# Substitutions in a minibinder against a putative restriction endonuclease domain

The surface covered by this binder consisted of an exposed strand near the target's N terminus, a neighboring helix, and a largely hydrophobic patch between them. The target was a putative restriction endonuclease domain-containing protein from Candidatus Competibacter denitrificans. All structures and binding outcomes here were computed, not measured.

Target sequence: MHWIDQRVRLHAISWQGYESLLALRGEQGGTRVAYLDGELELMSPSLNHELLKKMLVRLVEAYAEEGGIELNGYGSWTIKSAEARCGVEADECYTVGARTTLPERPDIAIEIVWTSGGIEKLEIYRGLGVPEVWFWQKGGLRFFLLQGADYVPSTRSRLWPDLDPVLIARCMGEASQTQAVRTLRAVLRNPES

Starting binder, 63 residues: RFIFSFPSLDFEFDDDNDEFYEELREEAKELIKKFKKKGEKNEFDIEELILAALKFLDKFQNR

Computed backbone of the complex, before any changes:
Amino acid sequence: MHWIDQRVRLHAISWQGYESLLALRGEQGGTRVAYLDGELELMSPSLNHELLKKMLVRLVEAYAEEGGIELNGYGSWTIKSAEARCGVEADECYTVGARTTLPERPDIAIEIVWTSGGIEKLEIYRGLGVPEVWFWQKGGLRFFLLQGADYVPSTRSRLWPDLDPVLIARCMGEASQTQAVRTLRAVLRNPES
Amino acid sequence: RFIFSFPSLDFEFDDDNDEFYEELREEAKELIKKFKKKGEKNEFDIEELILAALKFLDKFQNR
Repeated sequence: MHWIDQRVRLHAISWQGYESLLALRGEQGGTRVAYLDGELELMSPSLNHELLKKMLVRLVEAYAEEGGIELNGYGSWTIKSAEARCGVEADECYTVGARTTLPERPDIAIEIVWTSGGIEKLEIYRGLGVPEVWFWQKGGLRFFLLQGADYVPSTRSRLWPDLDPVLIARCMGEASQTQAVRTLRAVLRNPES
Repeated sequence: RFIFSFPSLDFEFDDDNDEFYEELREEAKELIKKFKKKGEKNEFDIEELILAALKFLDKFQNR
């Protein structure tokens, strides 16, 4: 059983090469593609990567439900810019608010950082102008907020300032996904407990 | 100082010494060698490289 993400890195790939790869890959799942100025990464997420993503996504969505927040998930939507010479497929991404036809970009991108290495995704998101990038890394939820042309690390989301990353990390440690969600909802419904 | 670069590929996967990963390491080495030769001979085909990379990565998803 593989415990780490598996990656193939292609170097000196033109923008047309990147678009050709996307066309050849098609809509088949299981492989994530990222591109940054000639560097192209194909990644096969490990089972543990997918488990962490699933747990985190369920907690984020449960938080939004308990707080009456309108949230729309787009999965690993391919977001790219020829002008910025970058593209990425997030582990998950969201828009906040009532759903529109097709957003230009997500408000929040979620990234699981299970193993070291890999392409610099924060640089890609900066090129795409994504307002917030949330990393799950080393047992913690970290926020990166776009301010002008650069991301600034933060202890809190600007979009969801009441979301407690310590609470999320506690829930991520539960024995099952359903237990994690139950723990979160219980705390949110009884904040003095 | 001015070196013409060919597209190339690199691999990053589990360090385990089991038989499955040893076979994949040998296949990865052969792919790197193959496309390096094609680049040196100006016989490089980007679609062929992409398909080889996708096929190789698919082996991890089917284990």

In the starting model, the binder's first strand paired with the target's strand through backbone hydrogen bonds at R7 and R9. Its second helix lay across target L10, L21, L24 and L42. Each round altered the working design, meaning the best one so far, and was judged against it.

## Round 1: L57→K

Binder L57, on the second helix, packed against target Q6, V8, L42, M43 and S44. The L57→K variant's predicted grip on the target was looser than before, and it was dropped. No reliable bound arrangement emerged. Burying a charged amine beside valine and leucine is costly, which probably explains the loss.

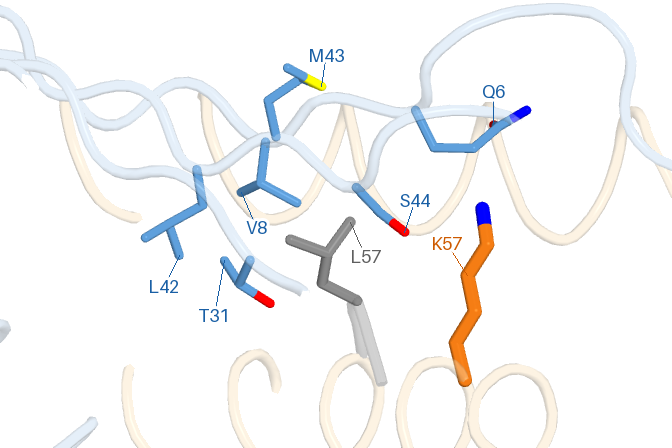
L57→K laid onto the earlier design's pose near target V8, L42, M43 and S44, with the old side chain gray, the new one orange and target residues blue. Only one of the repeated predictions is pictured each time, with dashes for its possible hydrogen bonds; only those that persist from model to model count as bonds in the text.

## Round 2: L9→I

L9, on the binder's first strand, rested against target L10. L9→I left the modelled hold on the target much tighter, and it entered the working design. Isoleucine kept the L10 contact and also reached target V8. Its beta-branched shape favors strand geometry, so it may have steadied the pairing while covering more hydrophobic surface.

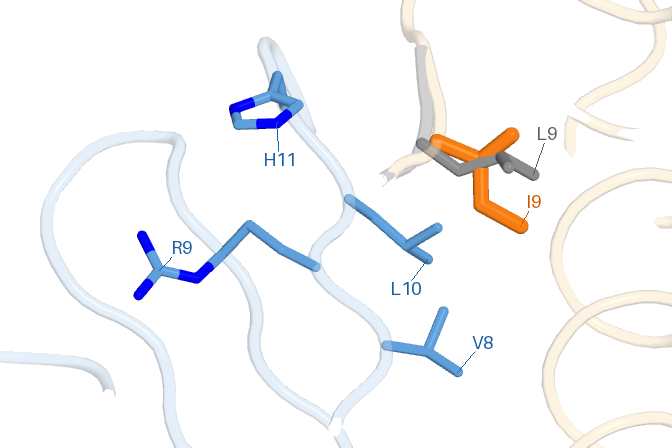
L9→I beside target V8, R9, L10 and H11.

## Round 3: I50→N

Binder I50, on the second helix, lay against target S20, L21 and L24. The predicted binding verdict for I50→N was an improvement, and it was kept.

Asparagine still touched L21 and added a hydrogen bond to the backbone of target G17. Binder I46 gained contact with G17 and binder A53 with target L42, while the binder's D14 lost its bond to target Q6 and its E47 eased off target L24. A compact amide able to bond to the backbone seems to have suited this spot better than hydrocarbon alone.

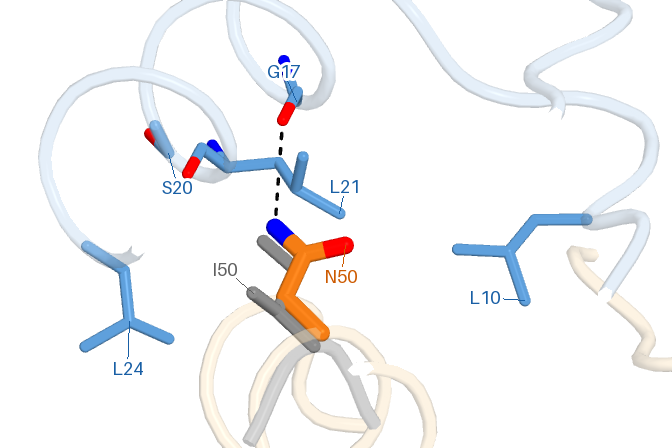
I50→N near target G17, S20, L21 and L24.

## Round 4: R63→Q

The binder's last residue, R63, only grazed target H2. R63→Q was predicted to disfavor binding, so arginine stayed. Glutamine actually packed more closely on H2, and the contacts do not explain the decline.

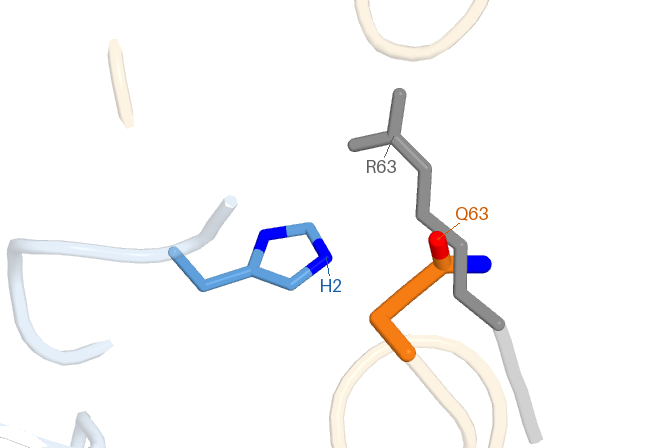
R63→Q next to target H2.

## Round 5: D10→E/D14→P/L51→K

Binder D10 paired through its backbone with target R9. D14, in the binder loop after the strand, bonded to the backbone of target W3 and touched I4, while helical L51 lay on target L24. This variant performed far worse than the working design in the predictions and was discarded.

E10 kept the pairing and added a hydrogen bond to target H11. P14 still touched I4 but lost the W3 bond, and K51 remained on L24. Binder I46, A53 and F60 lost contacts, though Q61 gained a bond to target T31. Proline's rigid backbone or a charge beside L24 could have hurt, but this round could not separate them.

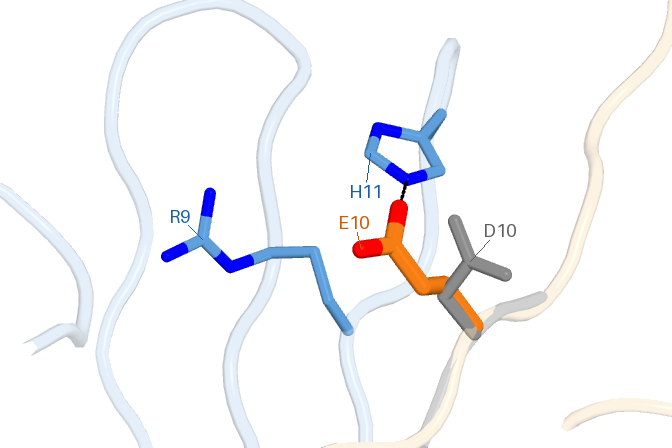
D10→E beside target R9 and H11.

## Round 6: S8→T/F13→M/A53→R

Binder S8 formed a backbone pair with target H11, F13 leaned on target Q6, and A53 faced target L10 and L42. Following these substitutions, the binder was expected to bind far more weakly, and none was retained. The model could not place it with confidence. A long, charged arginine between two leucines is a plausible cause, although it was never tested alone.

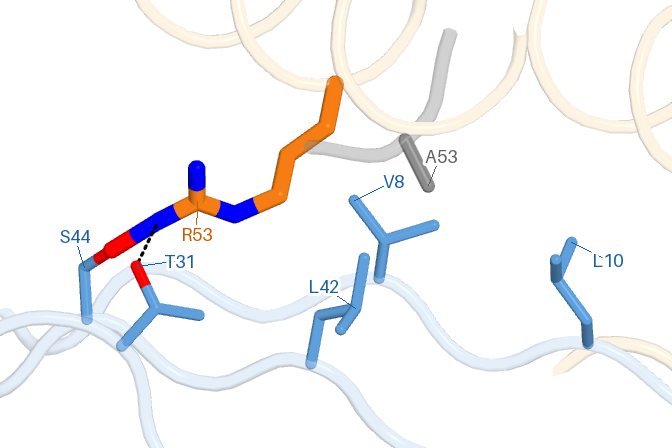
A53→R near target V8, L10 and L42.

## Round 7: N50→Y

Binder N50 bonded to the backbone of target G17 and touched L21. With N50→Y, the computed grip was looser, so asparagine remained.

Tyrosine spread over target L21, L24, R25 and L42 but gave up the G17 bond. Binder I46 lost G17 too, and binder A53 lifted off target L10 and L42, although D14 regained its bond to target Q6. The bulky ring may have propped the helix away from the surface.

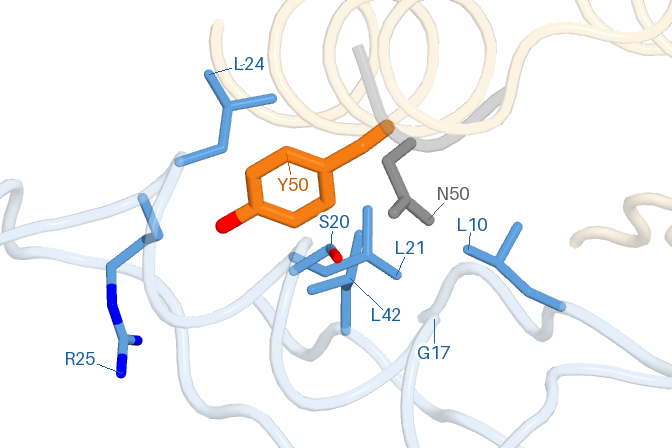
N50→Y among target G17, L21, L24, R25 and L42.

## Round 8: F2→Y/S5→K/L57→M

Binder loop residues F2 and S5 had no lasting contact with the target, whereas L57 sat against target Q6, V8, L42 and M43. Together, the substitutions left the predicted hold tighter, and all three were carried forward.

Y2 and K5 also made no lasting contact. M57 touched target V8, T31, L42, M43 and S44. Binder F4 gained target H11, L54 gained target L21 and F60 gained target S44, while A53 lost target L42. Flexible and uncharged, methionine may fit this hollow in a way lysine could not, but the gain belongs to the set.

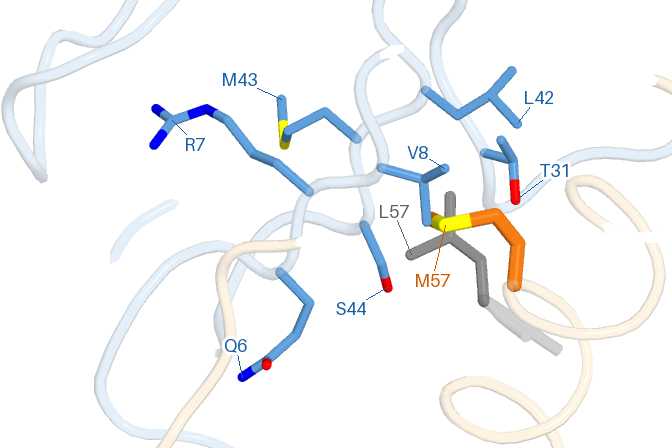
L57→M among target V8, T31, L42, M43 and S44.

## Round 9: D10→E

Binder D10 was still paired with the backbone of target R9. The computed verdict for D10→E alone was that binding held steady, and it was not adopted. Glutamate preserved the pairing and again reached target H11 with a hydrogen bond, perhaps one too exposed to water to be worth much. This suggests that round 5's loss came from D14→P, L51→K or the combination.

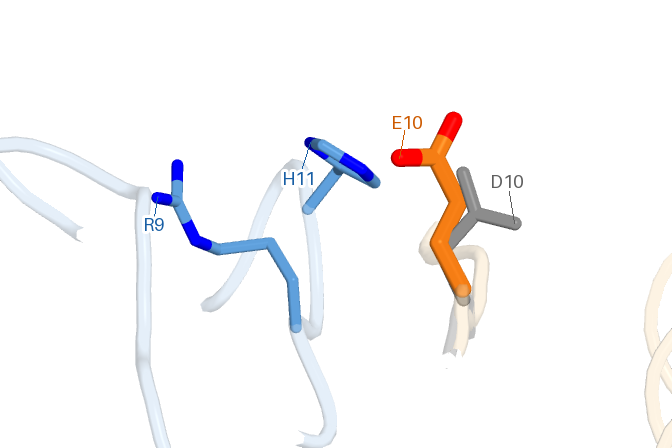
D10→E with target R9 and H11.

## Round 10: F13→L/D14→S

Just past the binder's strand, F13 packed on target Q6. Binder D14 touched target I4 and made hydrogen bonds to Q6 and the backbone of W3 and I4. F13→L/D14→S was predicted to favor binding, and both joined the working design.

L13 only brushed target I4, Q6 and R7. S14 stayed on I4 and made a backbone hydrogen bond to Q6. Binder E12 now packed against target R7, while binder F4 left target H11. Smaller side chains may have let the strand's end settle, though neither substitution can be credited alone.

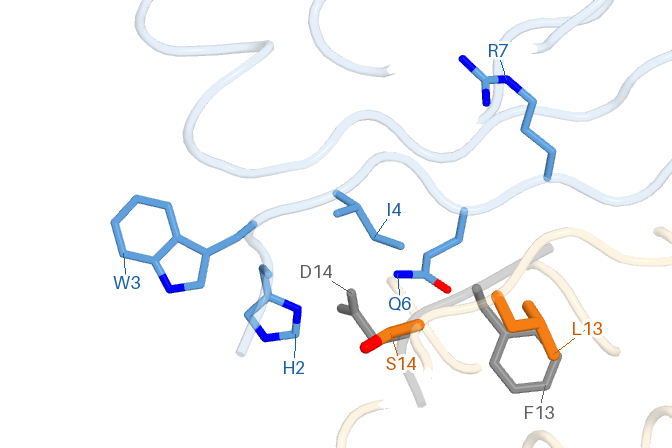
F13→L/D14→S near target W3, I4, Q6 and R7.

## Round 11: A53→V

Binder A53 pointed from the second helix toward target L10. In the predictions, A53→V performed on par with the working design, which kept alanine. Valine reached target V8, L10 and L42, and binder D10 bonded to target H11. However, binder I9 lost target V8 and binder L49 lost target L10, so the extra bulk apparently just redistributed the packing.

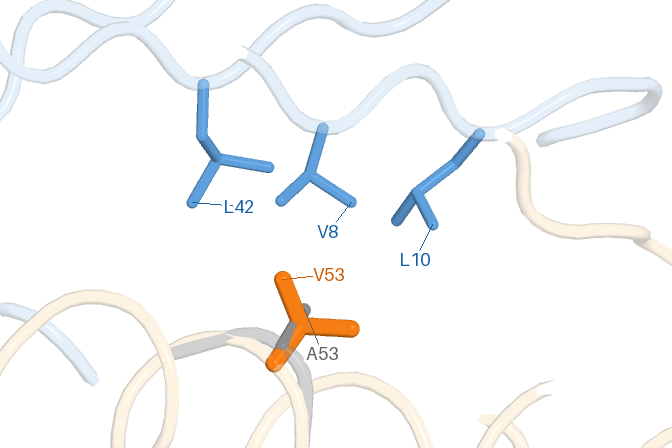
A53→V facing target V8, L10 and L42.

## Round 12: P7→V/N50→Y

P7, just before the binder's strand, rested on target I13, and binder N50 held its bond to target G17. Following P7→V/N50→Y, modelled binding was much weaker, and the pair was rejected.

V7 left I13 and only skimmed target H11, while Y50 again traded the G17 bond for broad packing. Despite new contacts along the binder's helix, its S8, E12 and S14 lost their backbone bonds to target H11, R7 and Q6. Tyrosine alone had cost less in an earlier design, so removing proline may have additionally loosened the strand.

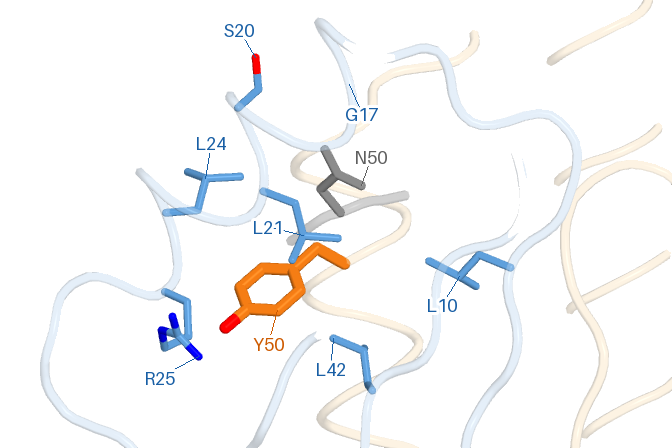
N50→Y beside target G17, L21, L24, R25 and L42.

## Round 13: E47→L/N50→D

On the binder's second helix, E47 made only glancing contact with target L24, and N50 bonded to target G17. This variant's predicted grip was far looser, and it was set aside. It had no dependable docked position. Aspartate resembles asparagine in shape, but it is charged and cannot donate a side-chain hydrogen bond to a backbone carbonyl. That may explain the result, though E47→L could have contributed.

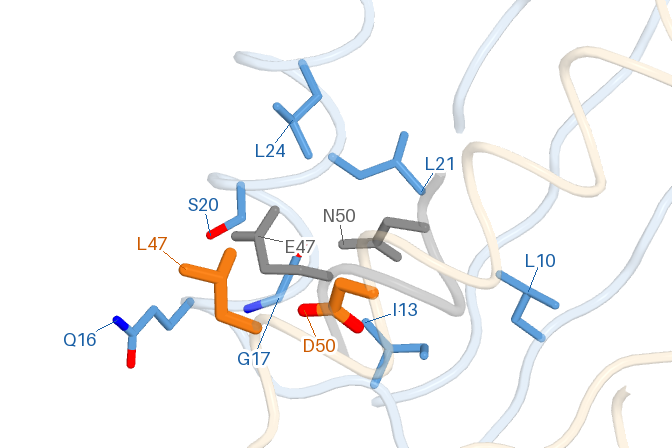
E47→L/N50→D near target G17, S20, L21 and L24.

## Round 14: S8→T

Binder S8 paired with target H11 through the backbone. S8→T left the expected hold as it was, and serine stayed. Threonine made the same pairing, as one would expect of a main-chain interaction. Binder I46 gained target G17, while binder L54 lost target L42. The result makes S8→T an unlikely cause of round 6's loss.

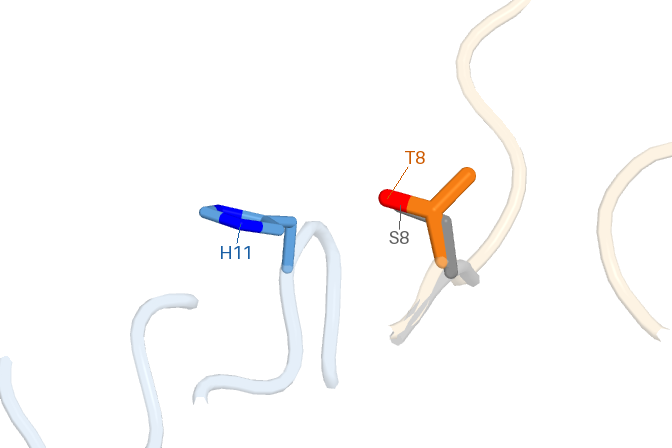
S8→T opposite target H11.

## Round 15: I9→A/E47→R

Binder I9 covered target V8 and L10, while binder E47 sat just within reach of target L24. The modelled verdict was sharply worsened binding, and neither substitution was kept. A9 made only faint contact with target R9, L10 and H11, although R47 packed on L24 and binder D10 bonded to H11. Given round 2, lost hydrophobic packing at position 9 is the likelier cause, but arginine's part was not isolated.

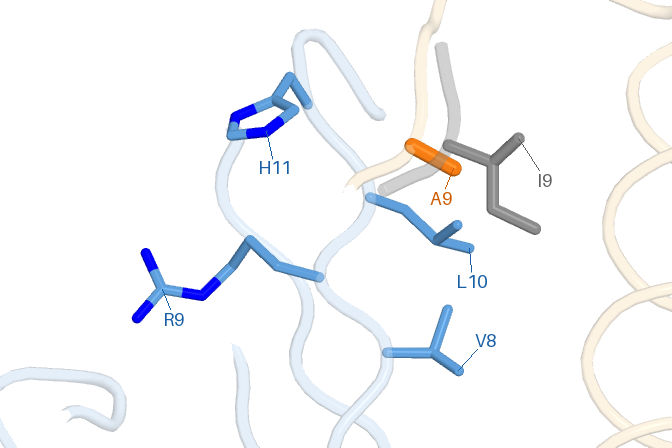
I9→A beside target V8, R9, L10 and H11.

## Round 16: D58→K

D58, on the binder's second helix, had no persistent target contact. D58→K had a neutral influence on predicted binding and was not carried forward. Lysine just reached target Q28, while binder L13 settled onto target Q6 and binder L54 lost target L42. The position was probably exposed enough to accept either charge.

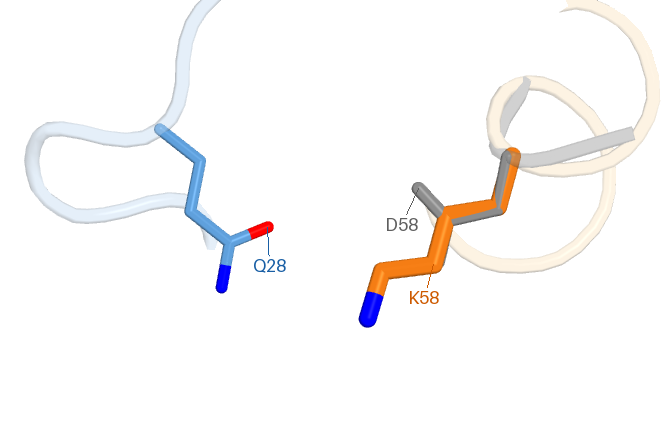
D58→K near target Q28.

## Round 17: P7→R/L51→N/F56→M

Binder P7 lay on target I13, L51 grazed target L24, and F56 packed on target V8. The variant was computed to perform far worse than the working design and was dropped. No trustworthy complex was obtained, and the causes could not be separated. Both variants lacking P7 fared poorly, as did both lacking L51, but each carried other substitutions.

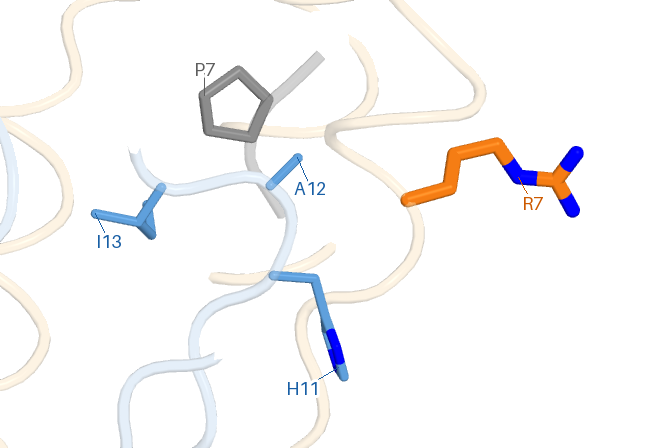
P7→R laid onto the earlier design's pose near target H11, A12 and I13.

## The final design

The best design overall came from round 10 and carried F2→Y/S5→K/L9→I/F13→L/D14→S/I50→N/L57→M. It was predicted to bind far better than the starting binder, with a confidently modelled interface.

Final sequence: RYIFKFPSIDFELSDDNDEFYEELREEAKELIKKFKKKGEKNEFDIEELNLAALKFMDKFQNR

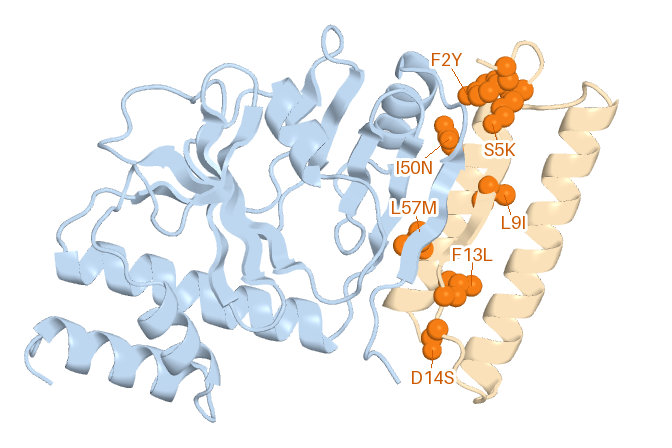
The whole final complex, with the target pale blue, the binder pale orange and the side chains that differ from the start as orange spheres.

## What this target wants from a binder

The predictions favored a strand paired along the target's exposed edge, with binder positions 8, 10 and 12 bonding to the backbone of target H11, R9 and R7, and binder E12 adding a salt bridge to R7. Conservative swaps were tolerated at 8 and 10. Position 9 did best with a branched hydrophobic side chain, isoleucine, covering target V8 and L10. Proline preceded the strand in the best design, and leucine and serine followed it at 13 and 14.

On the binder's second helix, the models favored a small, neutral hydrogen-bonding residue at 50, with asparagine reaching target G17. Alanine or valine suited 53, and methionine or leucine suited 57, over target V8, L42 and M43. Binder F11, L49, L54, F56 and F60 supplied further hydrophobic packing.

The predictions argued against lysine at 57, tyrosine at 50 and glutamine in place of R63. With less certainty, since these came in combinations, they also discouraged charge at 50 or 53, alanine at 9, proline at 14, and replacing P7 or L51. A side chain that touched more of the target did not necessarily improve predicted binding, especially when its neighbors lost contact as a result.